User: The target is an HPr family phosphocarrier protein from Thermoprotei: MTVEASFKILNRLGLHARPAALFVKTCRKFKSKIVIFKGDRMADAKNILQVLALDVNQGDEIKVVIEGEDEKEAYMEIENLIKKVLPEVDRG

The starting nanobody, numbered sequentially along its chain, is: QVQLVESGGGLVQAGGSLRLSCTASGRTSDLLVTAWFRQAPGKEREFLATVFIATGRTYYMDSVKGRFTISRDKGKNTVYLQMDSLKPEDTAVYYCTALSENDDDGGYWGQGTQVTVSS

Co-folded model of the target and the binder:
Amino acid sequence: MTVEASFKILNRLGLHARPAALFVKTCRKFKSKIVIFKGDRMADAKNILQVLALDVNQGDEIKVVIEGEDEKEAYMEIENLIKKVLPEVDRG
Amino acid sequence: QVQLVESGGGLVQAGGSLRLSCTASGRTSDLLVTAWFRQAPGKEREFLATVFIATGRTYYMDSVKGRFTISRDKGKNTVYLQMDSLKPEDTAVYYCTALSENDDDGGYWGQGTQVTVSS
């Protein structure tokens, strides 16, 4: 089974700097493979250089596709990170 | 590094079918996913479908779900896009793309193959 979801990025720095590091660290906790799509670009969510190159900014929409044994757990934590944690910690 | 070559594009009547192929060469052992994108004239490139190389599991955009099928033949390093019930709106250049797990350079892209659907 595969889990997918789209997210609007709410935090000030998007997926750059500390928010990007936190996002990648979170994704690396899971055994599932996690791929991010933004427009015509894609990235391995566990690779900080690929995530940074994706150039995700505040207000952008990304699609996350998750495949693996712990895909539901990964989805829940990624959703919480994007919707709640990042907007709280990256607002100053 | 990975090279991708698409084939199978062409002219087809509305309602018809076409099968695209994408063959990977080079360092293919670490491929994570292969995906299809398309770009119609005057429009932005759009994602269509992806397949996880190790498992064959797939994901489709709603716009093509039920009409397009992505699959892979791991032994041949080839990914296919079967396109059925084609519409003139499907006219575009179709691109095969891929990601490797151990490559920091991001995704690889093929040259694209033209699909033209006439009414």

Expert: Every structure and binding outcome here comes from computation, and none from measurement.

User: How does p.Ala54Ser/p.Thr55Ser rank against the starting design in predicted binding?

Expert: Above it, so this candidate becomes the baseline. In CDR2, Ser54 grazes target Lys33, where alanine has no steady contact. Ser55 keeps threonine's hydrogen bond to target Glu67 but loses the packing against it. Small hydroxyl side chains seem to suit these charged neighbours, though neither replacement can be credited alone.

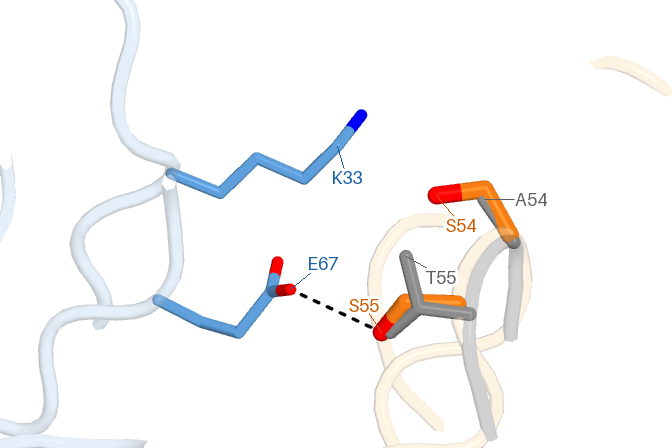
p.Ala54Ser/p.Thr55Ser beside target Lys33 and Glu67, with old side chains gray, new ones orange and target residues blue. The close-ups each come from a single predicted structure, whose polar contacts are dashed; only those that persist from model to model count as bonds in the text.

User: Does p.Tyr59Phe reduce the modelled affinity?

Expert: No, it seems steady, and the baseline stays. In CDR2, Tyr59 lies against target Glu4, Lys63 and Val65 and hydrogen-bonds to Lys63. Phenylalanine loses the bond but keeps the packing, suggesting that the ring matters more than its hydroxyl.

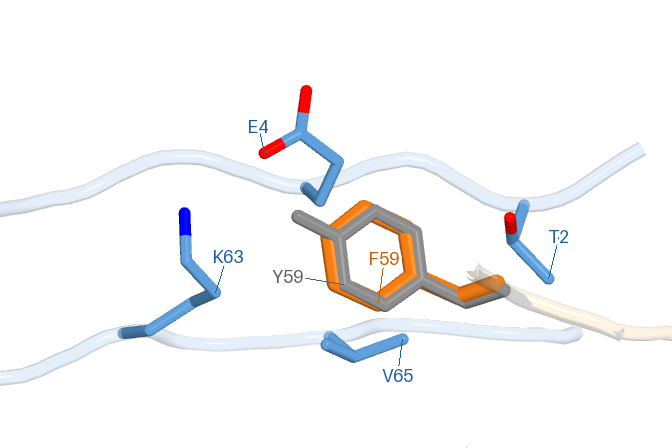
p.Tyr59Phe with target Thr2, Glu4, Lys63 and Val65.

User: How does p.Ser54Glu compare with the baseline?

Expert: It is predicted to fall far short. Ser54 only brushes target Lys33, and although glutamate might pair with a lysine, the candidate has no reliable bound arrangement. That small original contact doesn't explain such a drop.

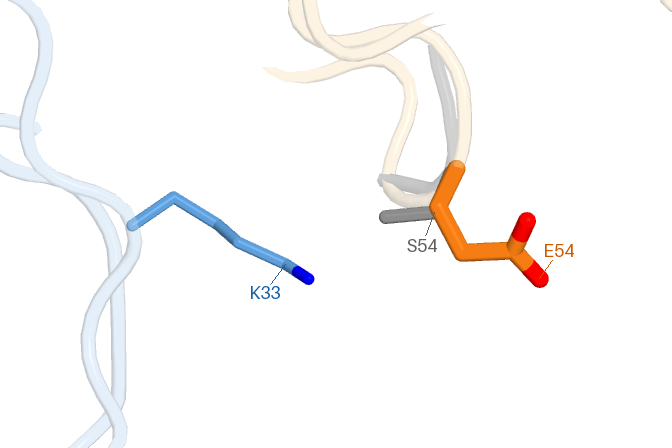
p.Ser54Glu with target Lys33.

User: Will p.Ala35Leu/p.Leu99Phe let the binder engage more strongly?

Expert: No, much less strongly in the prediction, which finds no convincing complex. In the baseline, CDR1's Ala35 just reaches target Met42, while CDR3's Leu99 rests on target Met42 and Ala43. Two larger side chains may crowd that patch, but their effects can't be separated.

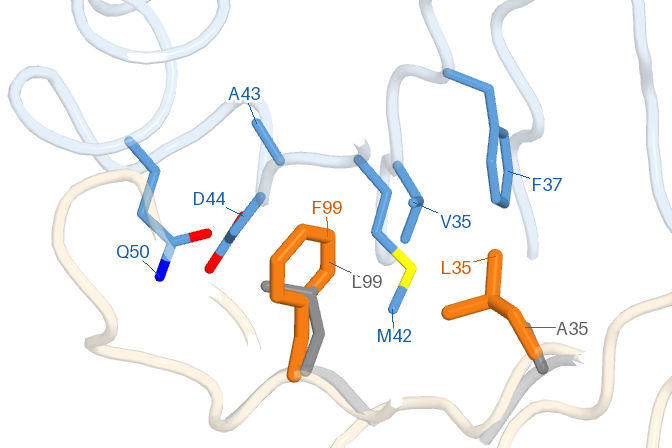
p.Ala35Leu/p.Leu99Phe laid onto the earlier pose, with target Val35, Phe37, Met42, Ala43, Asp44 and Gln50.

User: Is binding lost with p.Phe52Ala?

Expert: No, predicted binding is preserved, though the baseline keeps phenylalanine. This CDR2 ring covers target Thr2, Lys33, Val35, Val65 and Glu67, whereas alanine has no steady partner. The candidate docks differently, so the tie doesn't show that the original pose can spare the ring.

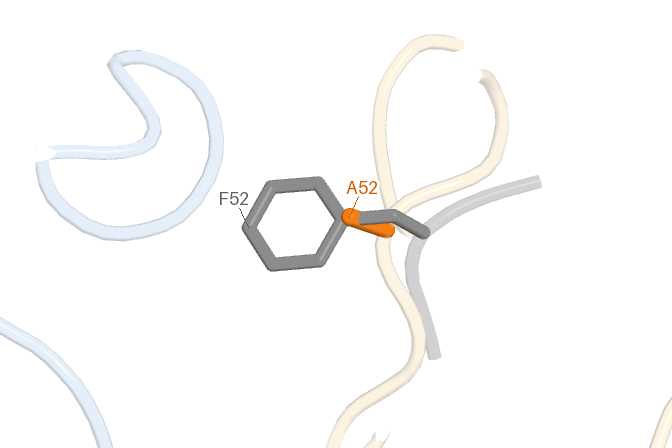
p.Phe52Ala, with the old binder laid onto the new pose and no target residue close enough to draw.

User: What does p.Asn102Gly do to affinity?

Expert: It lowers the predicted affinity. Asn102 in CDR3 has no steady target contact, yet with glycine the binder's placement becomes uncertain. Contacts don't explain this; perhaps glycine makes the loop too flexible.

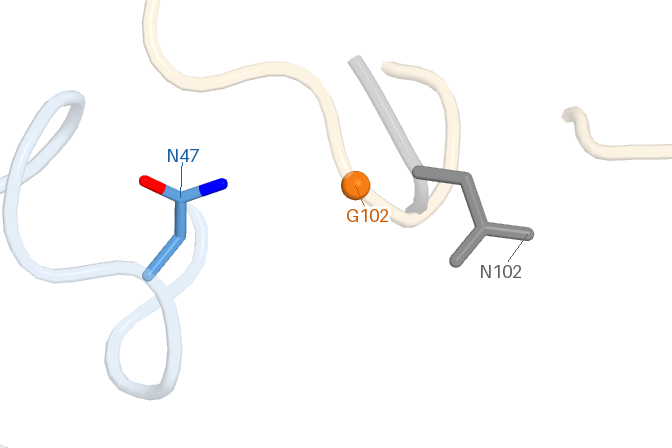
p.Asn102Gly laid onto the earlier pose, with target Asn47.

User: Where does p.Val33Ala/p.Gly106Leu rank?

Expert: Far below the baseline in predicted binding, with no dependable pose. Before the change, CDR1's Val33 lightly touches target Val35 and Met42, and CDR3's Gly106 skims target Gln50. Trimming the first may remove hydrophobic contact, and enlarging the second may crowd or strain the loop. Either could be responsible.

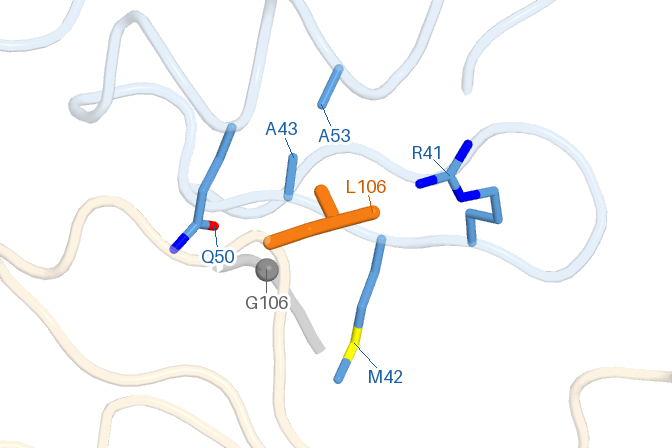
p.Gly106Leu with target Arg41, Met42, Ala43, Gln50 and Ala53.

User: Does p.Asp105Ser reduce affinity?

Expert: No, the computed affinity increases, and this becomes the baseline. Asp105 has no steady contact, while serine just reaches target Gln50. That is little to explain a gain. Removing one charge from CDR3's run of three aspartates may also help.

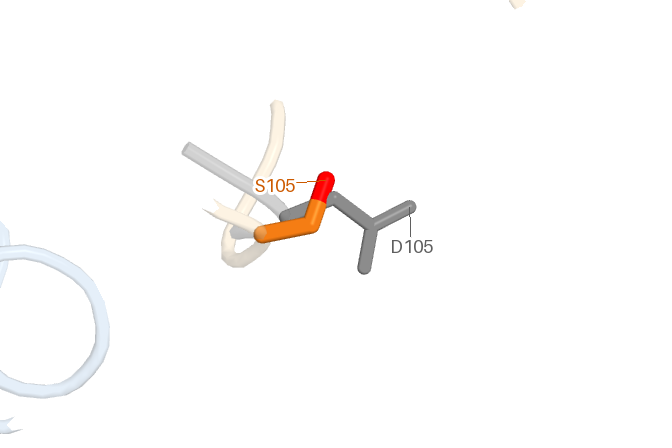
p.Asp105Ser, with no target residue close enough to draw.

User: How does p.Asp103His compare with this baseline?

Expert: It falls well short in the prediction. The backbone of Asp103 hydrogen-bonds to target Gln50, whereas histidine merely grazes target Asn47. Binder Asp104 also loses its hydrogen bond to Asn47, and binder Phe52 its packing against target Thr2. Since the bond at 103 comes from the backbone, aspartate probably helps by shaping the loop.

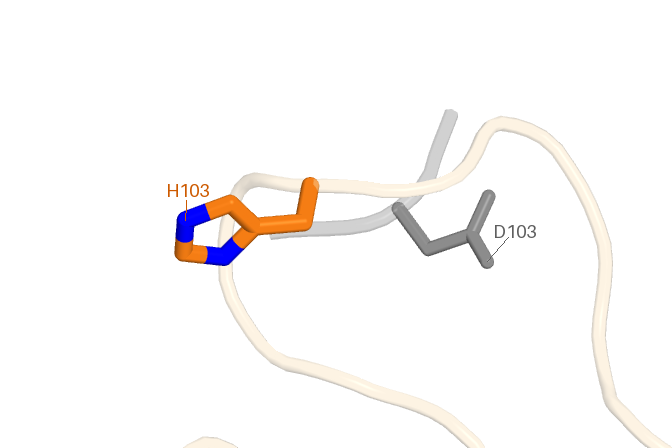
p.Asp103His, with no target residue near enough to show.

User: Will p.Ser100Ile strengthen engagement?

Expert: Yes, binding is predicted to be stronger, making this the baseline. Ser100's backbone hydrogen bond to target Gln50 gives way to a faint contact, but binder Thr97 now settles against target Met42. The benefit may be indirect, with the branched isoleucine repositioning CDR3.

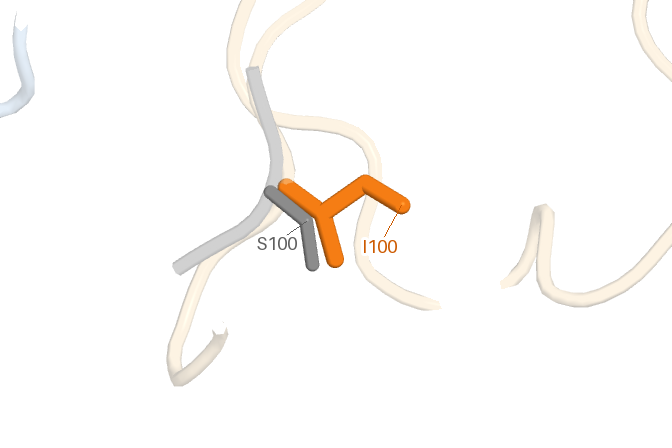
p.Ser100Ile, with no target residue within drawing range.

User: Is binding lost with p.Ser105Asp?

Expert: Yes, modelled binding declines, so serine stays. Both residues now make a backbone hydrogen bond to target Gln50, and the contact lost is elsewhere, between binder Arg57 and target Thr2. Local contacts don't explain the result, but serine again beats aspartate, suggesting that negative charge is unwelcome here.

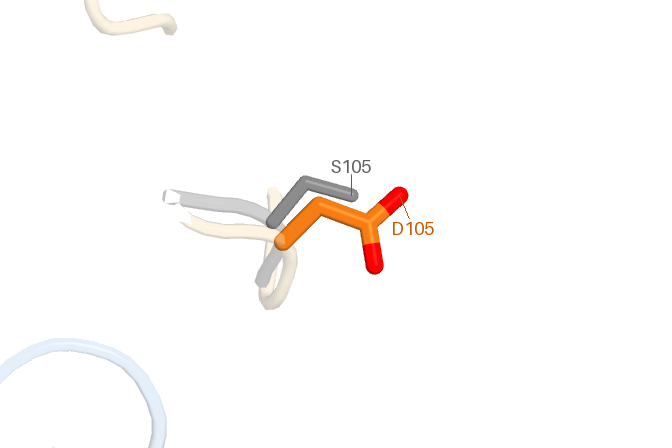
p.Ser105Asp, with no target residue close enough to draw.

User: What does p.Gly107Asp do to affinity?

Expert: It sharply lowers the predicted affinity. Gly107 in CDR3 sits at the edge of target Met42. Aspartate lies against target Leu49 instead, and binder Thr97 loses Met42. A carboxylate is probably a poor match for these nonpolar side chains.

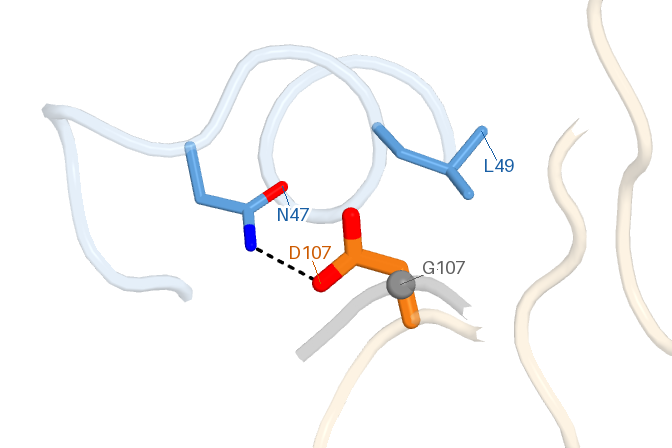
p.Gly107Asp, with the old binder laid onto the new pose, beside target Asn47 and Leu49.

User: How does p.Gly107Leu rank?

Expert: Below the baseline in predicted binding. Leucine makes fuller contact with target Met42 than glycine does, and binder Ala35 joins it. However, binder Val33, Thr50 and Met61 lose their packing against target Val35, Phe37 and Lys63, respectively. Leucine's bulk may gain Met42 at the cost of the wider fit.

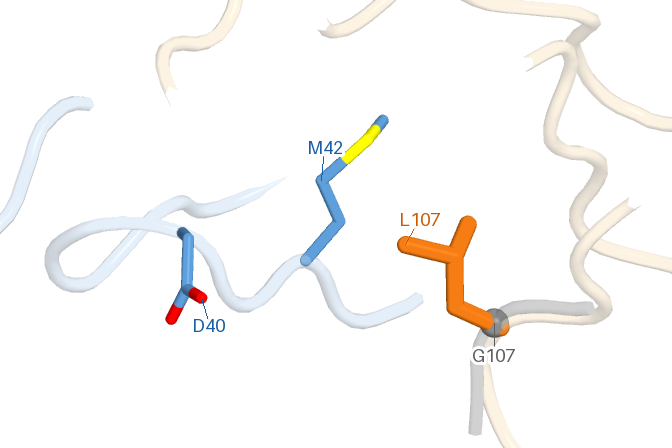
p.Gly107Leu with target Asp40 and Met42.

User: Does p.Thr34Val/p.Gly107Pro reduce affinity?

Expert: No, the computed affinity rises, and both replacements enter the baseline. Position 34 in CDR1 has no steady target contact either way, while Pro107 turns glycine's glancing contact with target Met42 into packing. Binder Leu99 gains target Asp44, and binder Arg45 trades packing against target Asp40 for a hydrogen bond to its backbone. The backbones of binder Asp103 and Ser105 lose hydrogen bonds to target Asn47 and Gln50, respectively. Compact, rigid proline may fit where leucine doesn't, but Val34 could also contribute.

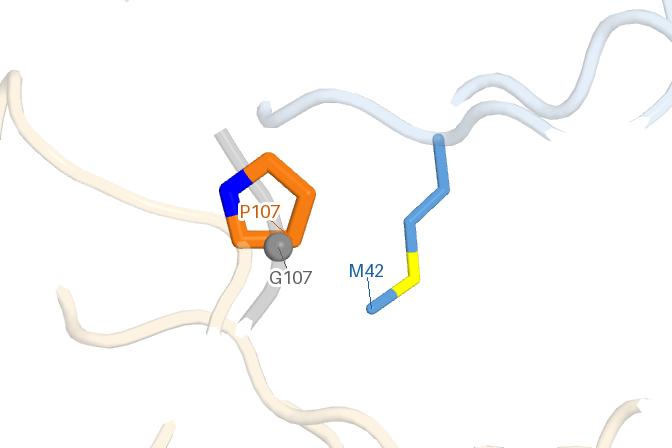
p.Gly107Pro with target Met42.

User: How does p.Phe52Tyr compare?

Expert: It is predicted to fall short of the baseline. Tyrosine keeps phenylalanine's packing partners and adds hydrogen bonds to the backbone of target Lys33 and Val65. Those bonds may not repay the cost of taking a hydroxyl out of water.

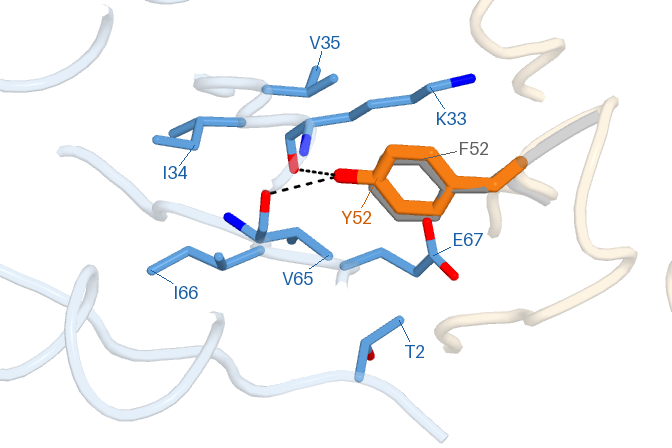
p.Phe52Tyr with target Thr2, Lys33, Ile34, Val35, Val65, Ile66 and Glu67.

User: Will p.Tyr59Asp make the binder engage more strongly?

Expert: No, less strongly in the model. Aspartate still touches target Glu4 and Val65 and replaces tyrosine's hydrogen bond to target Lys63 with a salt bridge, but it brings negative charge close to Glu4. Binder Arg45 regains packing against target Asp40, while binder Leu32 and Met61 lose target Val35 and Lys63. Given phenylalanine's earlier tie, repulsion and the missing ring are plausible causes.

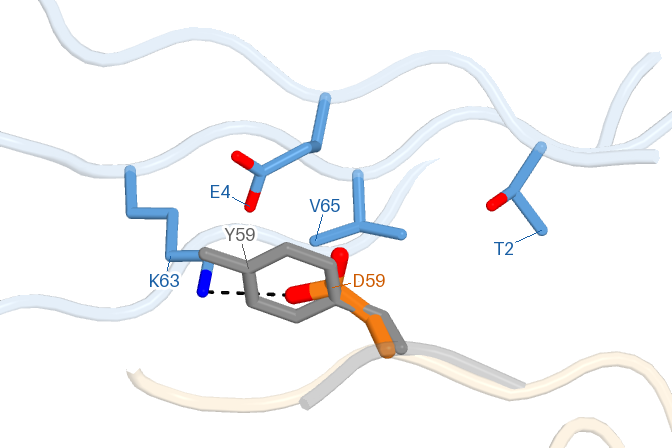
p.Tyr59Asp with target Thr2, Glu4, Lys63 and Val65.

User: Is binding lost with p.Ser55Ile?

Expert: Yes, predicted binding declines. Isoleucine rests against target Glu67 but cannot supply the hydrogen bond that serine, like the original threonine, makes. This carboxylate appears to prefer a hydroxyl partner.

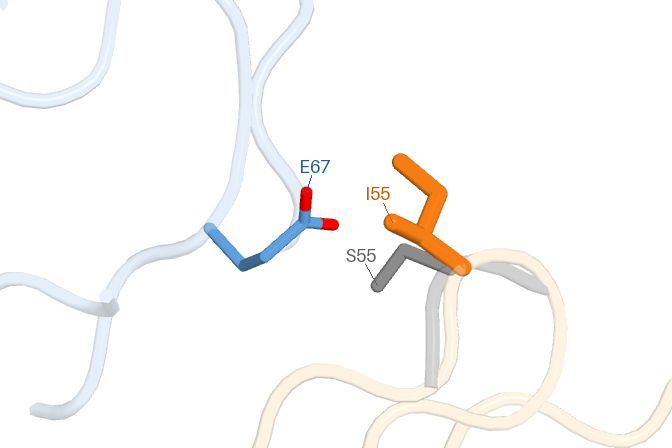
p.Ser55Ile with target Glu67.

User: What does p.Ser54Glu do to affinity on the present baseline?

Expert: Nothing meaningful; the predicted affinity holds, and serine stays. Glutamate, like serine, only brushes target Lys33, forming no salt bridge, and binder Leu32 loses its packing against target Val35. The earlier large drop doesn't recur, so the effect seems to depend on the rest of the binder.

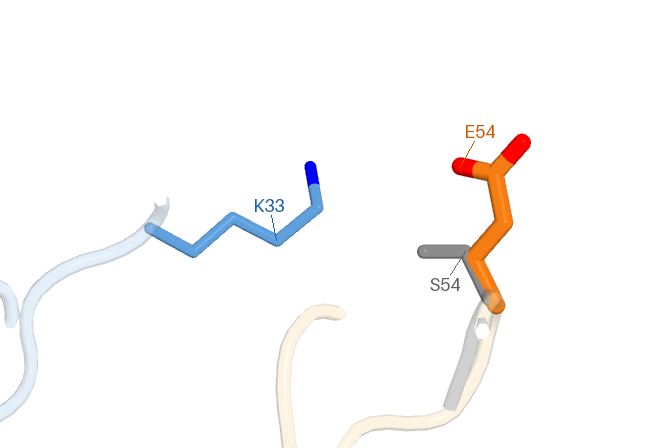
p.Ser54Glu with target Lys33.

User: How does p.Ser105Arg rank?

Expert: Level with the baseline in predicted binding, so it isn't carried forward. Neither serine nor arginine has a steady target contact here. Tolerance of a large positive residue fits the idea that aspartate's drawback is its negative charge.

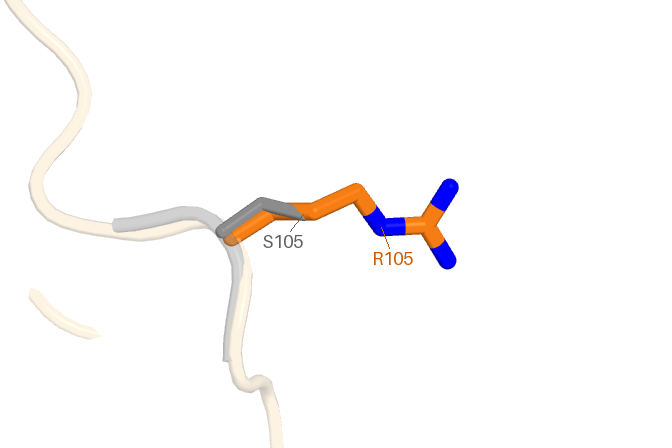
p.Ser105Arg, with no target residue close enough to draw.

User: Which design is best overall?

Expert: The one carrying p.Thr34Val/p.Ala54Ser/p.Thr55Ser/p.Ser100Ile/p.Asp105Ser/p.Gly107Pro. It has a confidently modelled interface and is predicted to bind far better than the starting design.

Its sequence is: QVQLVESGGGLVQAGGSLRLSCTASGRTSDLLVVAWFRQAPGKEREFLATVFISSGRTYYMDSVKGRFTISRDKGKNTVYLQMDSLKPEDTAVYYCTALIENDDSGPYWGQGTQVTVSS

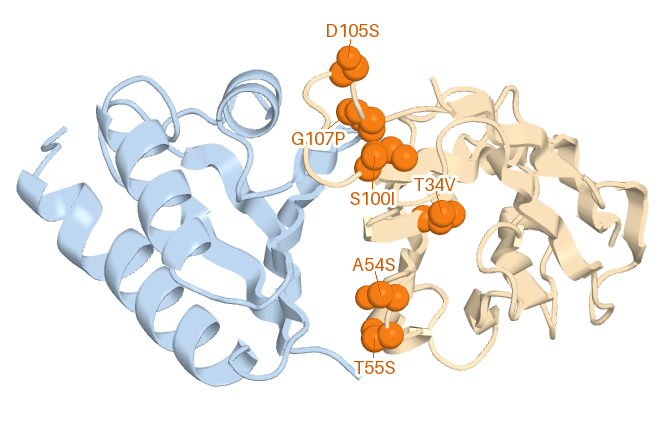
The final complex, with the target pale blue, the binder pale orange and side chains that differ from the start as orange spheres.

User: What does this target want from a binder?

Expert: The predictions favor nonpolar cover for the target's strands. Binder Leu32, Val33 and Phe52 meet target Val35, and binder Phe37, Phe47 and Thr50 surround target Phe37. Binder Thr97, Leu99 and a compact Pro107 gather on target Met42. An aromatic ring at binder position 59, tyrosine or phenylalanine, spans target Glu4, Lys63 and Val65.

Around these, the favored design supplies polar partners: a hydroxyl at binder 55 for target Glu67, Arg57 for target Glu67 and Glu71, Glu101 for target Lys33, and Arg45 for the backbone of target Asp40. Of these, only position 55 is tested directly. In CDR3, the predictions favor keeping Ile100, Asn102 and Asp103, probably for loop shape, with Asp103's backbone bonding to target Gln50 and Asp104 to target Asn47.

They disfavor aspartate at binder positions 59, 105 and 107, leucine at 107, tyrosine at 52, isoleucine at 55, and enlarging 35 and 99 together. An added hydrogen bond, salt bridge or hydrophobic contact is no guarantee of better predicted binding, especially when the surrounding fit suffers.